Scientist: How does a nanobody grip a helical surface where greasy side chains, which favor burial, lie among charged ones, which favor water? The target is a DUF2470 domain-containing protein from Cyanophyceae.

Target sequence: MSEPITTTISDRICKHMNEDHSEAIVLYAKVFGNTPEAETAQMINIDPEGMNLSVQIKGETIPIRVTFDHPLKDAEDAHHTLIDMVKQARKS

Starting nanobody: QVQLQESGGGLVQAGGSLRLSCAASGNTDSIVGEGWYRQAPGKERELVAGITILGRIKYADSVKGRFTISRDNAKNTVYLQMNSLKPEDTAVYYCAVYILWFRPSGSESIYWGQGTQVTVSS

In silico complex, binder last:
């Protein structure tokens, strides 16, 4: 059973991604956020339409919004979508 | 789950060279980084070289300038070129890959090869 994308679920996903998968967040910013100069990044929140990233370029921090190609149904959909985005970027 | 197969280890004289290969198979699409570790008898396993999905490379200070990590994404293979080998480089070398995961997929975040022995004679 999977949970809707609540603030609690967003916080858990962001914590996990920021602690364990920070390089993937940079990849999302570079490839899907059209920010090829991204050096570091943090996931601030995720909602059914996309995710908000805090991205560092040459010491400056800018907000970047990445939209998903479909509205996320639940937490499981968010997980699969984030993994699929790595898969897509890995092939480019 | 990812399976790793190392090759290229062996016995070599000091000053010599070896090239290690690690081929990954299985669910490789979620790999976000690859690395080589080594463990000498009685010592802890240590990172030798790593490469991230972004292409960022890191070396242990003791091998910098002598070892080169590289990756062929089409073959899902990571390499370690080891030049100017020293007896202190003698160890079992392990390939490792890091995956993007979410609990509880049943998958580990890091997968290890079985290891390949490198022995550098003086």
């Amino acid at each position: 059973m999977s949970e809707p994308i609540t603030t609690t679920i967003s916080d858990r996903i962001c914590k996990h991604m920021n602690e364990d998968h920070s390089e993937a967040i940079v990849l999302y910013a570079k490839v899907f956020g059209n920010t090829p100069e991204a050096e570091t990044a943090q996931m601030i929140n995720i909602d059914p339409e996309g995710m908000n990233l805090s991205v560092q370029i040459k010491g400056e921090t800018i907000p970047i919004r990445v939209t998903f190609d479909h509205p996320l149904k639940d937490a499981e959909d968010a997980h699969h979508t984030l993994i699929d985005m790595v898969k897509q970027a890995r092939k480019s | 789950q990812v399976q790793l197969q190392e090759s290229g280890g062996g016995l070599v004289q000091a000053g010599g060279s070896l090239r290690l290969s690690c081929a990954a198979s299985g669910n490789t699409d979620s790999i976000v980084g690859e690395g080589w570790y080594r463990q000498a008898p009685g010592k802890e396993r240590e990172l030798v070289a790593g490469i991230t999905i972004l292409g960022r490379i890191k070396y242990a200070d003791s091998v910098k300038g002598r070892f080169t990590i590289s990756r062929d994404n089409a073959k899902n293979t990571v390499y370690l070129q080891m030049n100017s080998l020293k007896p202190e480089d003698t160890a079992v070398y392990y390939c490792a890959v890091y995956i993007l995961w979410f609990r509880p997929s049943g998958s580990e975040s890091i997968y290890w090869g079985q290891g390949t022995q490198v022995t550098v004679s003086s």

Colleague: Every structure and binding outcome here is computed, not measured. Numbering runs sequentially along each chain, not by an antibody scheme. Each mutant is compared with the parent, the best binder so far.

Scientist: What do L100Q and F102V do in CDR3?

Colleague: Predicted affinity decreases sharply. The parent's L100 rests against target M17, H21 and I83, and its F102 against H16, M17, H79, L82 and I83. The mutant has no reliable placement, perhaps because polar glutamine and small valine cover this largely nonpolar patch poorly.

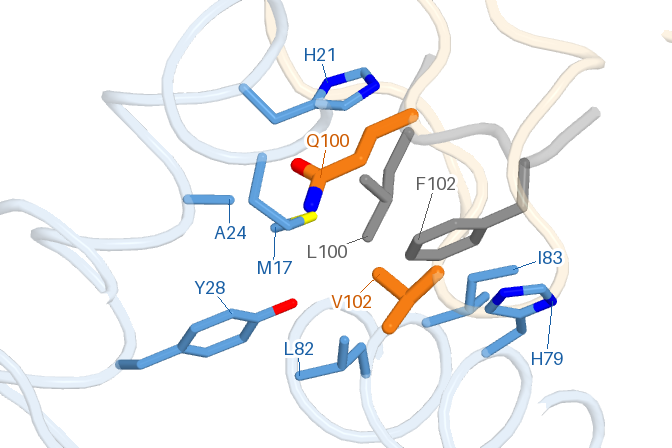
L100Q and F102V overlaid on the parent's pose near target M17, H79 and I83, with old side chains gray, new ones orange and target residues blue. In every panel, a dashed line is a polar contact in that particular model; the text goes by what most predictions agree on, which may be fewer bonds.

Scientist: And D29E in CDR1 with L54F in CDR2?

Colleague: That mutant underperforms badly in silico, and its pose is uncertain. Binder D29 forms a salt bridge with target K87, while binder L54 meets target E23, V26, L27 and K30. Charge and hydrophobicity are preserved, so added size may be the trouble.

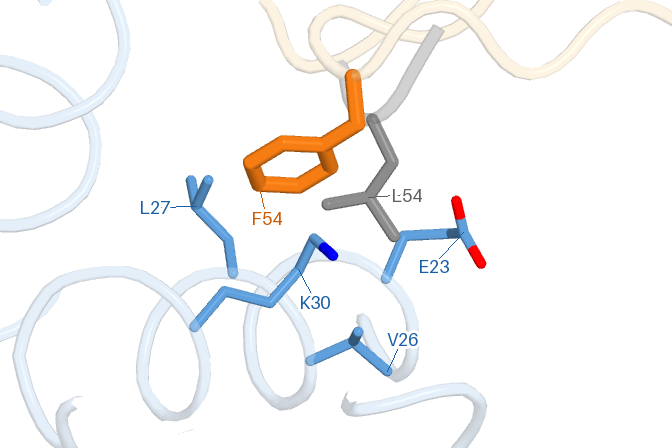
L54F overlaid on the parent's pose beside target E23, V26, L27 and K30.

Scientist: What about I53L in CDR2 with Y98R and W101K in CDR3?

Colleague: Predicted affinity increases, making this the parent. Where isoleucine reaches only target L27, leucine adds E23, A24, V86 and R90, and binder L53 and L54 both gain backbone hydrogen bonds to target E23. Binder K101 keeps the backbone bond to target H16, and position 98 has no steady contact either way. Binder V32 and N76 lose contacts. Leucine's shape plausibly helps, though its effect isn't isolated.

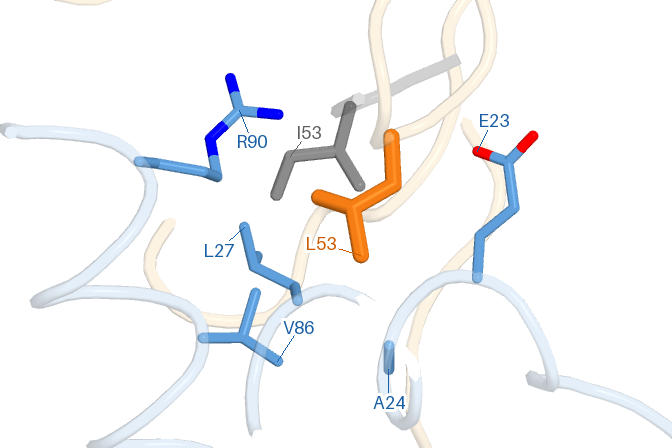
I53L among target E23, A24, L27, V86 and R90.

Scientist: How do I31L, I99F and L100R fare?

Colleague: They are computed to be highly unfavorable, with no dependable pose. The parent's I31 backbone bonds to target R90, and its I99 only grazes target H21. Arginine at 100 would bring charge against target M17 and I83, a likely cost.

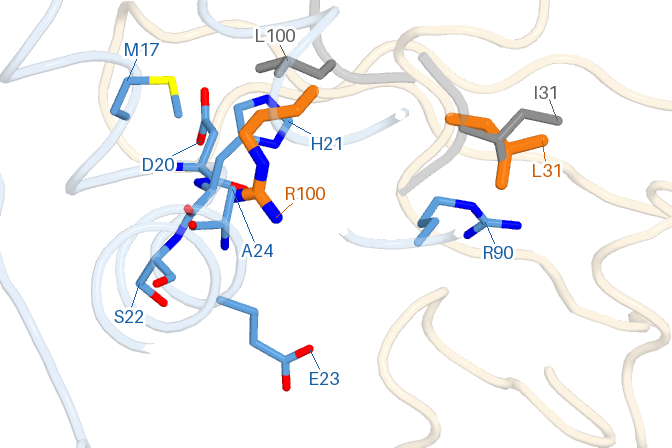
L100R and I31L overlaid on the parent's pose near target M17, H21 and R90.

Scientist: And D29S, S30I and K101W?

Colleague: Predicted affinity decreases steeply. Serine still touches target K87 but forfeits the salt bridge, and isoleucine only skims I83 and K87. Tryptophan keeps the backbone bond to target H16. Binder F102 also loses target M17 and L82, suggesting a loosened CDR3.

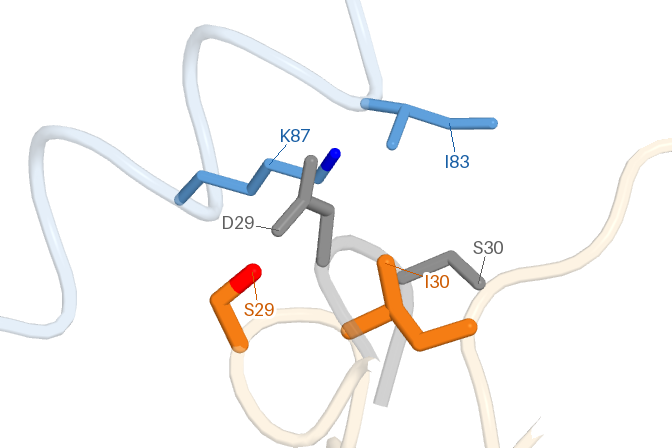
D29S and S30I beside target I83 and K87.

Scientist: What comes of D29G, I31P and F102L?

Colleague: The mutant falls far below the parent in predicted affinity and cannot be placed confidently. Glycine removes the charge paired with target K87, proline may distort the backbone that bonds to target R90, and leucine replaces a well-packed ring. Any could contribute.

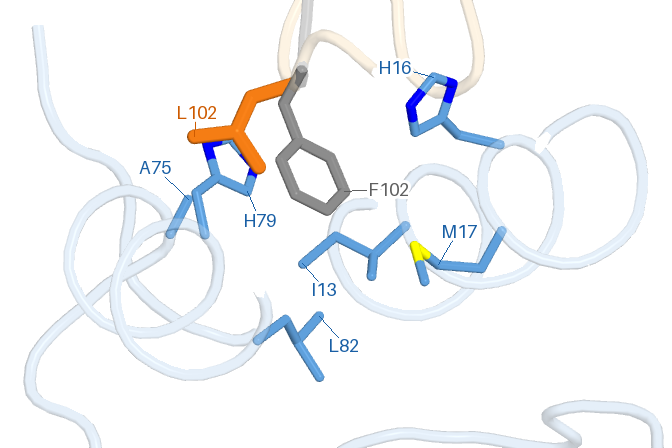
F102L overlaid on the parent's pose near target M17, H79 and L82.

Scientist: How about S30R, T52V and R103V?

Colleague: In silico, they underperform severely, leaving the pose unresolved. The parent's S30 and R103 contribute little contact, but its T52 hydrogen-bonds to target E23. Valine has threonine's shape without the hydroxyl, so it may leave that carboxylate short of a partner.

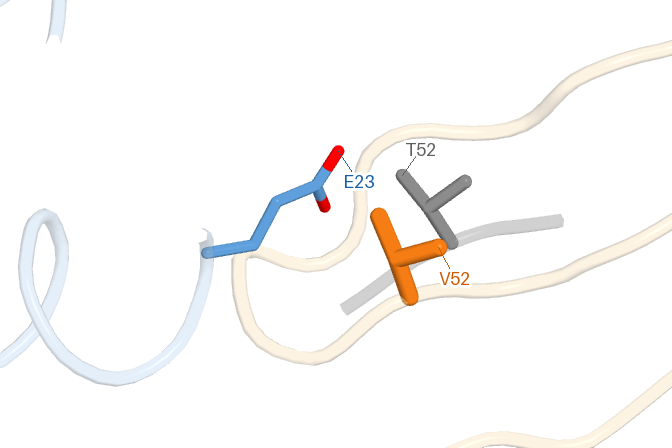
T52V beside target E23.

Scientist: And L53D, L100E and F102L?

Colleague: This set is computed to be very unfavorable, and no trustworthy pose emerges. Binder L53 and L100 both cover nonpolar target side chains, including L27 and M17 respectively. Carboxylates there would probably pay heavily for shedding water.

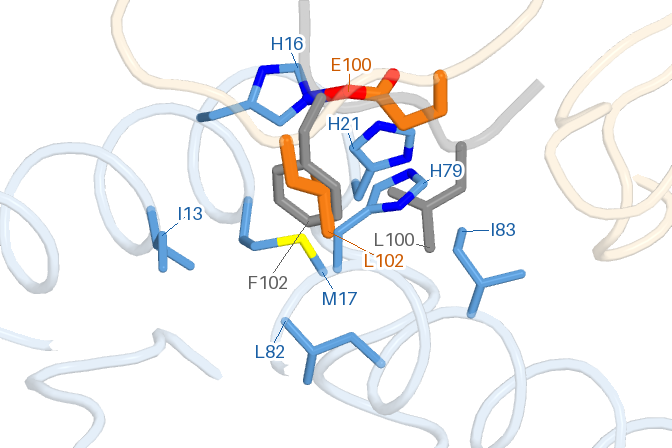
F102L and L100E near target M17, H21, H79 and I83.

Scientist: What do F102I and R103L do?

Colleague: The pair outperforms the parent in silico and is carried forward. Isoleucine keeps target M17, H79 and L82, gives up H16, and adds I13 and A78. Leucine lies against target R12 and I13, where arginine has no lasting contact and may be repelled by R12. Binder P104 now meets target H16, binder K101 gains a backbone bond to target H21, and binder S30 settles against target I83.

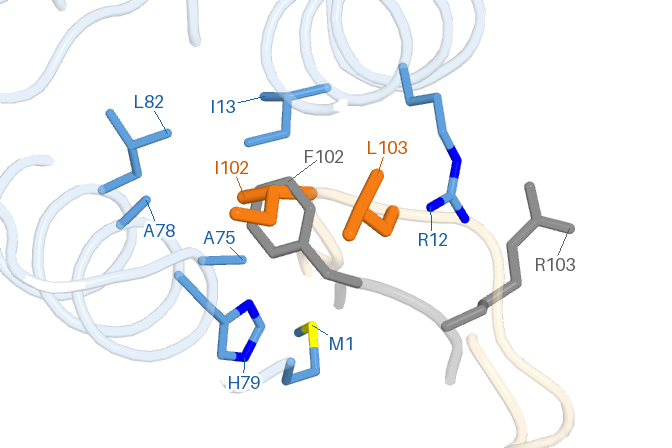
F102I and R103L among target R12, I13, A78, H79 and L82.

Scientist: What about I31L, I102M and L103F?

Colleague: There is a large decrease in predicted affinity. Methionine retains only target M17 and H79, phenylalanine lets go of R12 and I13, and leucine lacks the backbone bond to R90. Binder L100 also loses target M17. Hydrophobicity alone seems insufficient without a matching shape.

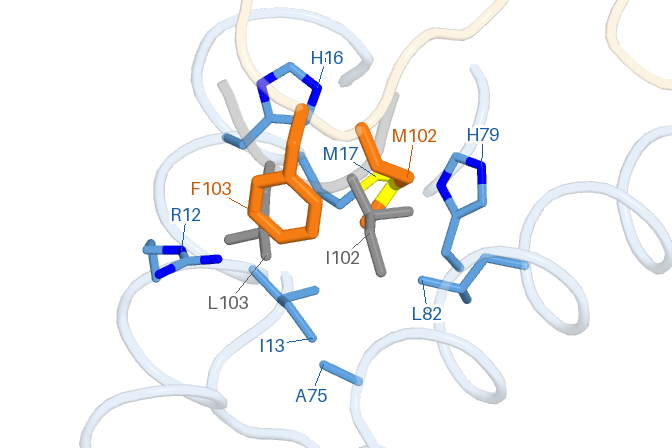
I102M and L103F near target R12, I13, M17 and H79.

Scientist: And I99P with I110V, both in CDR3?

Colleague: Predicted affinity is essentially unchanged, so the parent stays. Either residue at 99 just brushes target H21, and neither at 110 holds a contact, which may explain the tolerance.

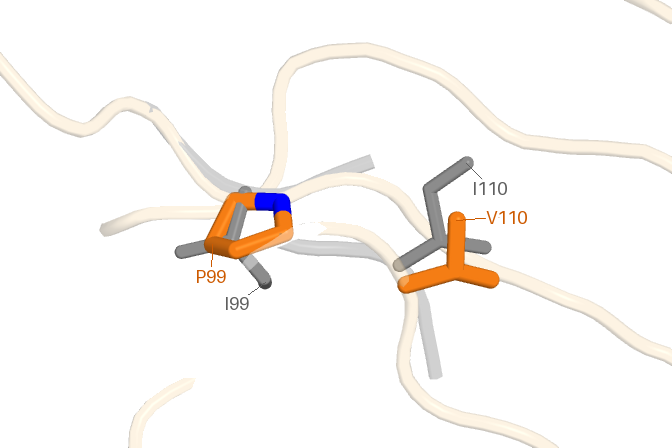
I99P and I110V, with no target residue close enough to draw.

Scientist: How do R98V, I102L and L103Y compare?

Colleague: They underperform in silico. Position 98 remains at the fringe of target H21. Leucine loses target M17, while tyrosine keeps R12 and I13 and adds I9 and A75. The lost packing may outweigh the gain, but the contacts don't settle it.

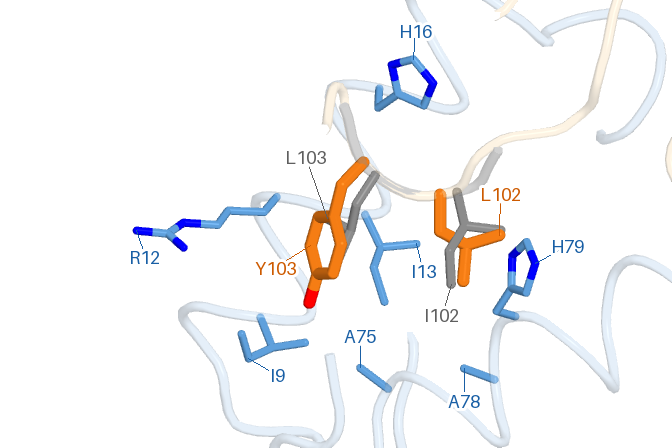
I102L and L103Y near target I9, R12, I13 and A75.

Scientist: What follows from D29I, I31L and L100V?

Colleague: Predicted affinity decreases greatly. The salt bridge to target K87 and the backbone bond to R90 disappear, and the shorter valine misses M17. Binder I102 loses target A78, and binder L103 loses target R12 and I13, so the disturbance appears to spread along CDR3.

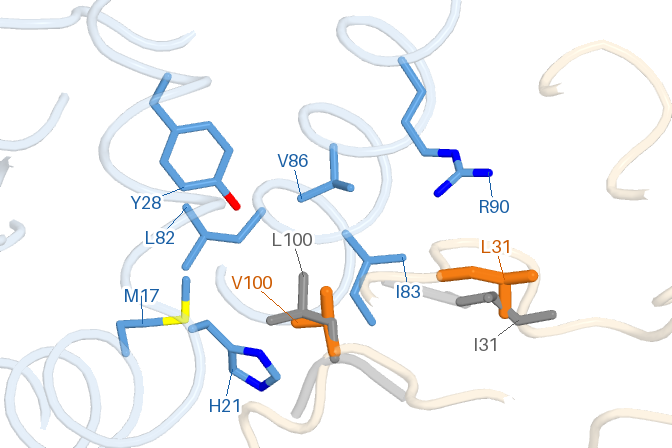
L100V and I31L near target M17, H21, I83 and R90.

Scientist: And L100F with P104G?

Colleague: They are computed to be unfavorable. Phenylalanine keeps leucine's partners and adds target L82, while glycine trades packing against target H16 for a backbone hydrogen bond. The ring may crowd the site, or losing proline may make the loop too flexible.

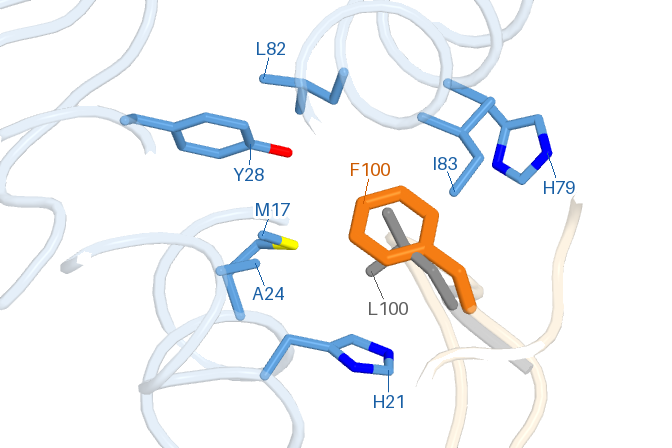
L100F among target M17, H21, L82 and I83.

Scientist: What about L53D, L100I and I102Y?

Colleague: The mutant underperforms by a wide margin in silico, with no credible placement. Aspartate again puts charge where leucine covers target L27 and V86. Changed branching at 100 and a bulky phenol at 102 may also fit poorly around target M17.

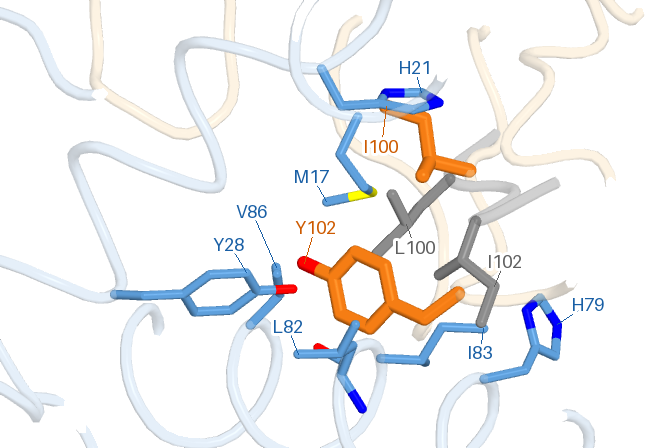
I102Y and L100I overlaid on the parent's pose near target M17, H79 and I83.

Scientist: How do I99V, K101N and P104V fare?

Colleague: Predicted affinity decreases. Position 99 stays marginal. Asparagine keeps the backbone bond to target H16 and touches H79, but loses the bond to H21. Valine at 104 swaps packing on target H16 for a backbone bond. Binder R98 gains contact with target H21, apparently without making up the difference.

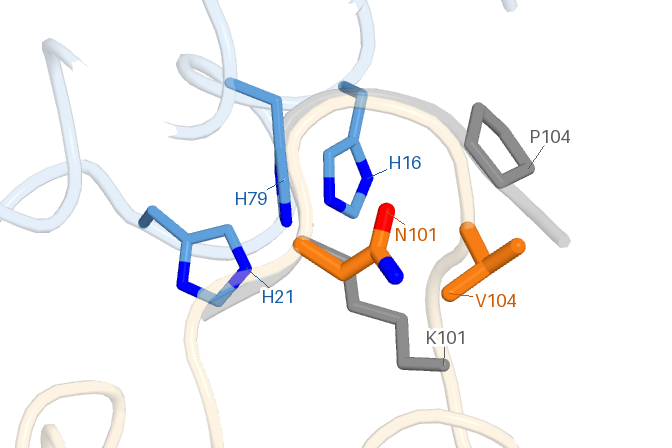
K101N and P104V beside target H16, H21 and H79.

Scientist: And D29F, S30A and I99P?

Colleague: This combination is computed to be favorable and becomes the parent. Phenylalanine surrenders the salt bridge and only grazes target I83 and K87, but alanine keeps I83 and adds V86. Binder N27 gains a backbone bond to target K87, and binder I31 packs against target R90. Proline still hardly reaches target H21 and is part of an earlier neutral mutant, so a better-seated CDR1 is the likelier explanation.

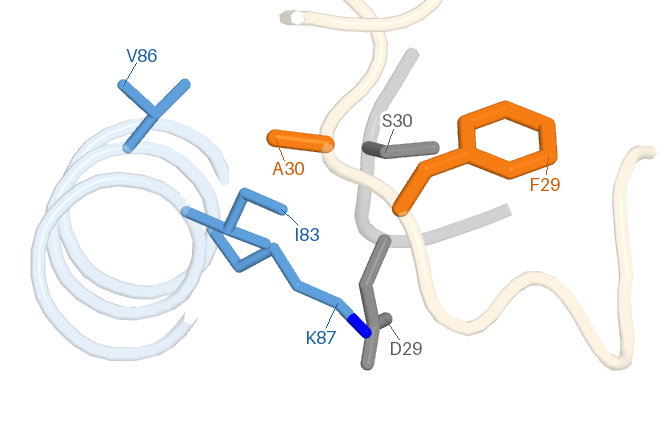
S30A and D29F beside target I83, V86 and K87.

Scientist: Which design comes out best overall?

Colleague: That one, which far outperforms the start in silico and has a confidently predicted interface. It carries D29F, S30A, I53L, Y98R, I99P, W101K, F102I and R103L.

Final sequence: QVQLQESGGGLVQAGGSLRLSCAASGNTFAIVGEGWYRQAPGKERELVAGITLLGRIKYADSVKGRFTISRDNAKNTVYLQMNSLKPEDTAVYYCAVRPLKILPSGSESIYWGQGTQVTVSS

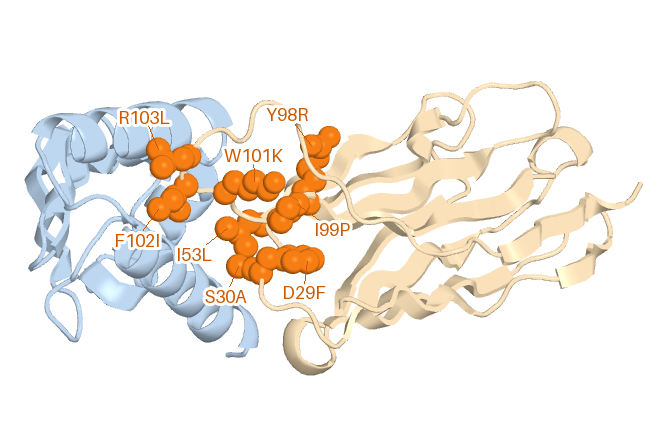
The final complex, with the target pale blue, the binder pale orange and side chains that differ from the start as orange spheres.

Scientist: So what does this target want from a binder?

Colleague: The predictions favor closely fitted aliphatic side chains. In CDR3, that means leucine at 100 against target M17, H21 and I83, isoleucine at 102 among I13, M17, A78, H79 and L82, and leucine at 103 against R12 and I13. Elsewhere they favor leucines at 53 and 54 around target L27, and a small alanine at 30 against I83 and V86.

The favored design also gives the target's polar groups partners: binder T52 and R56 for target E23, binder E34 for target R90, and backbone bonds from binder N27 to target K87 and from binder K101 to target H16 and H21. Proline at 104 rests on target H16.

The predictions disfavor mutants with charge at 53 or 100, no hydroxyl at 52, aromatic rings at 54, 100 or 103, or a replacement for P104. Since these mutations always come in groups, each preference remains an inference.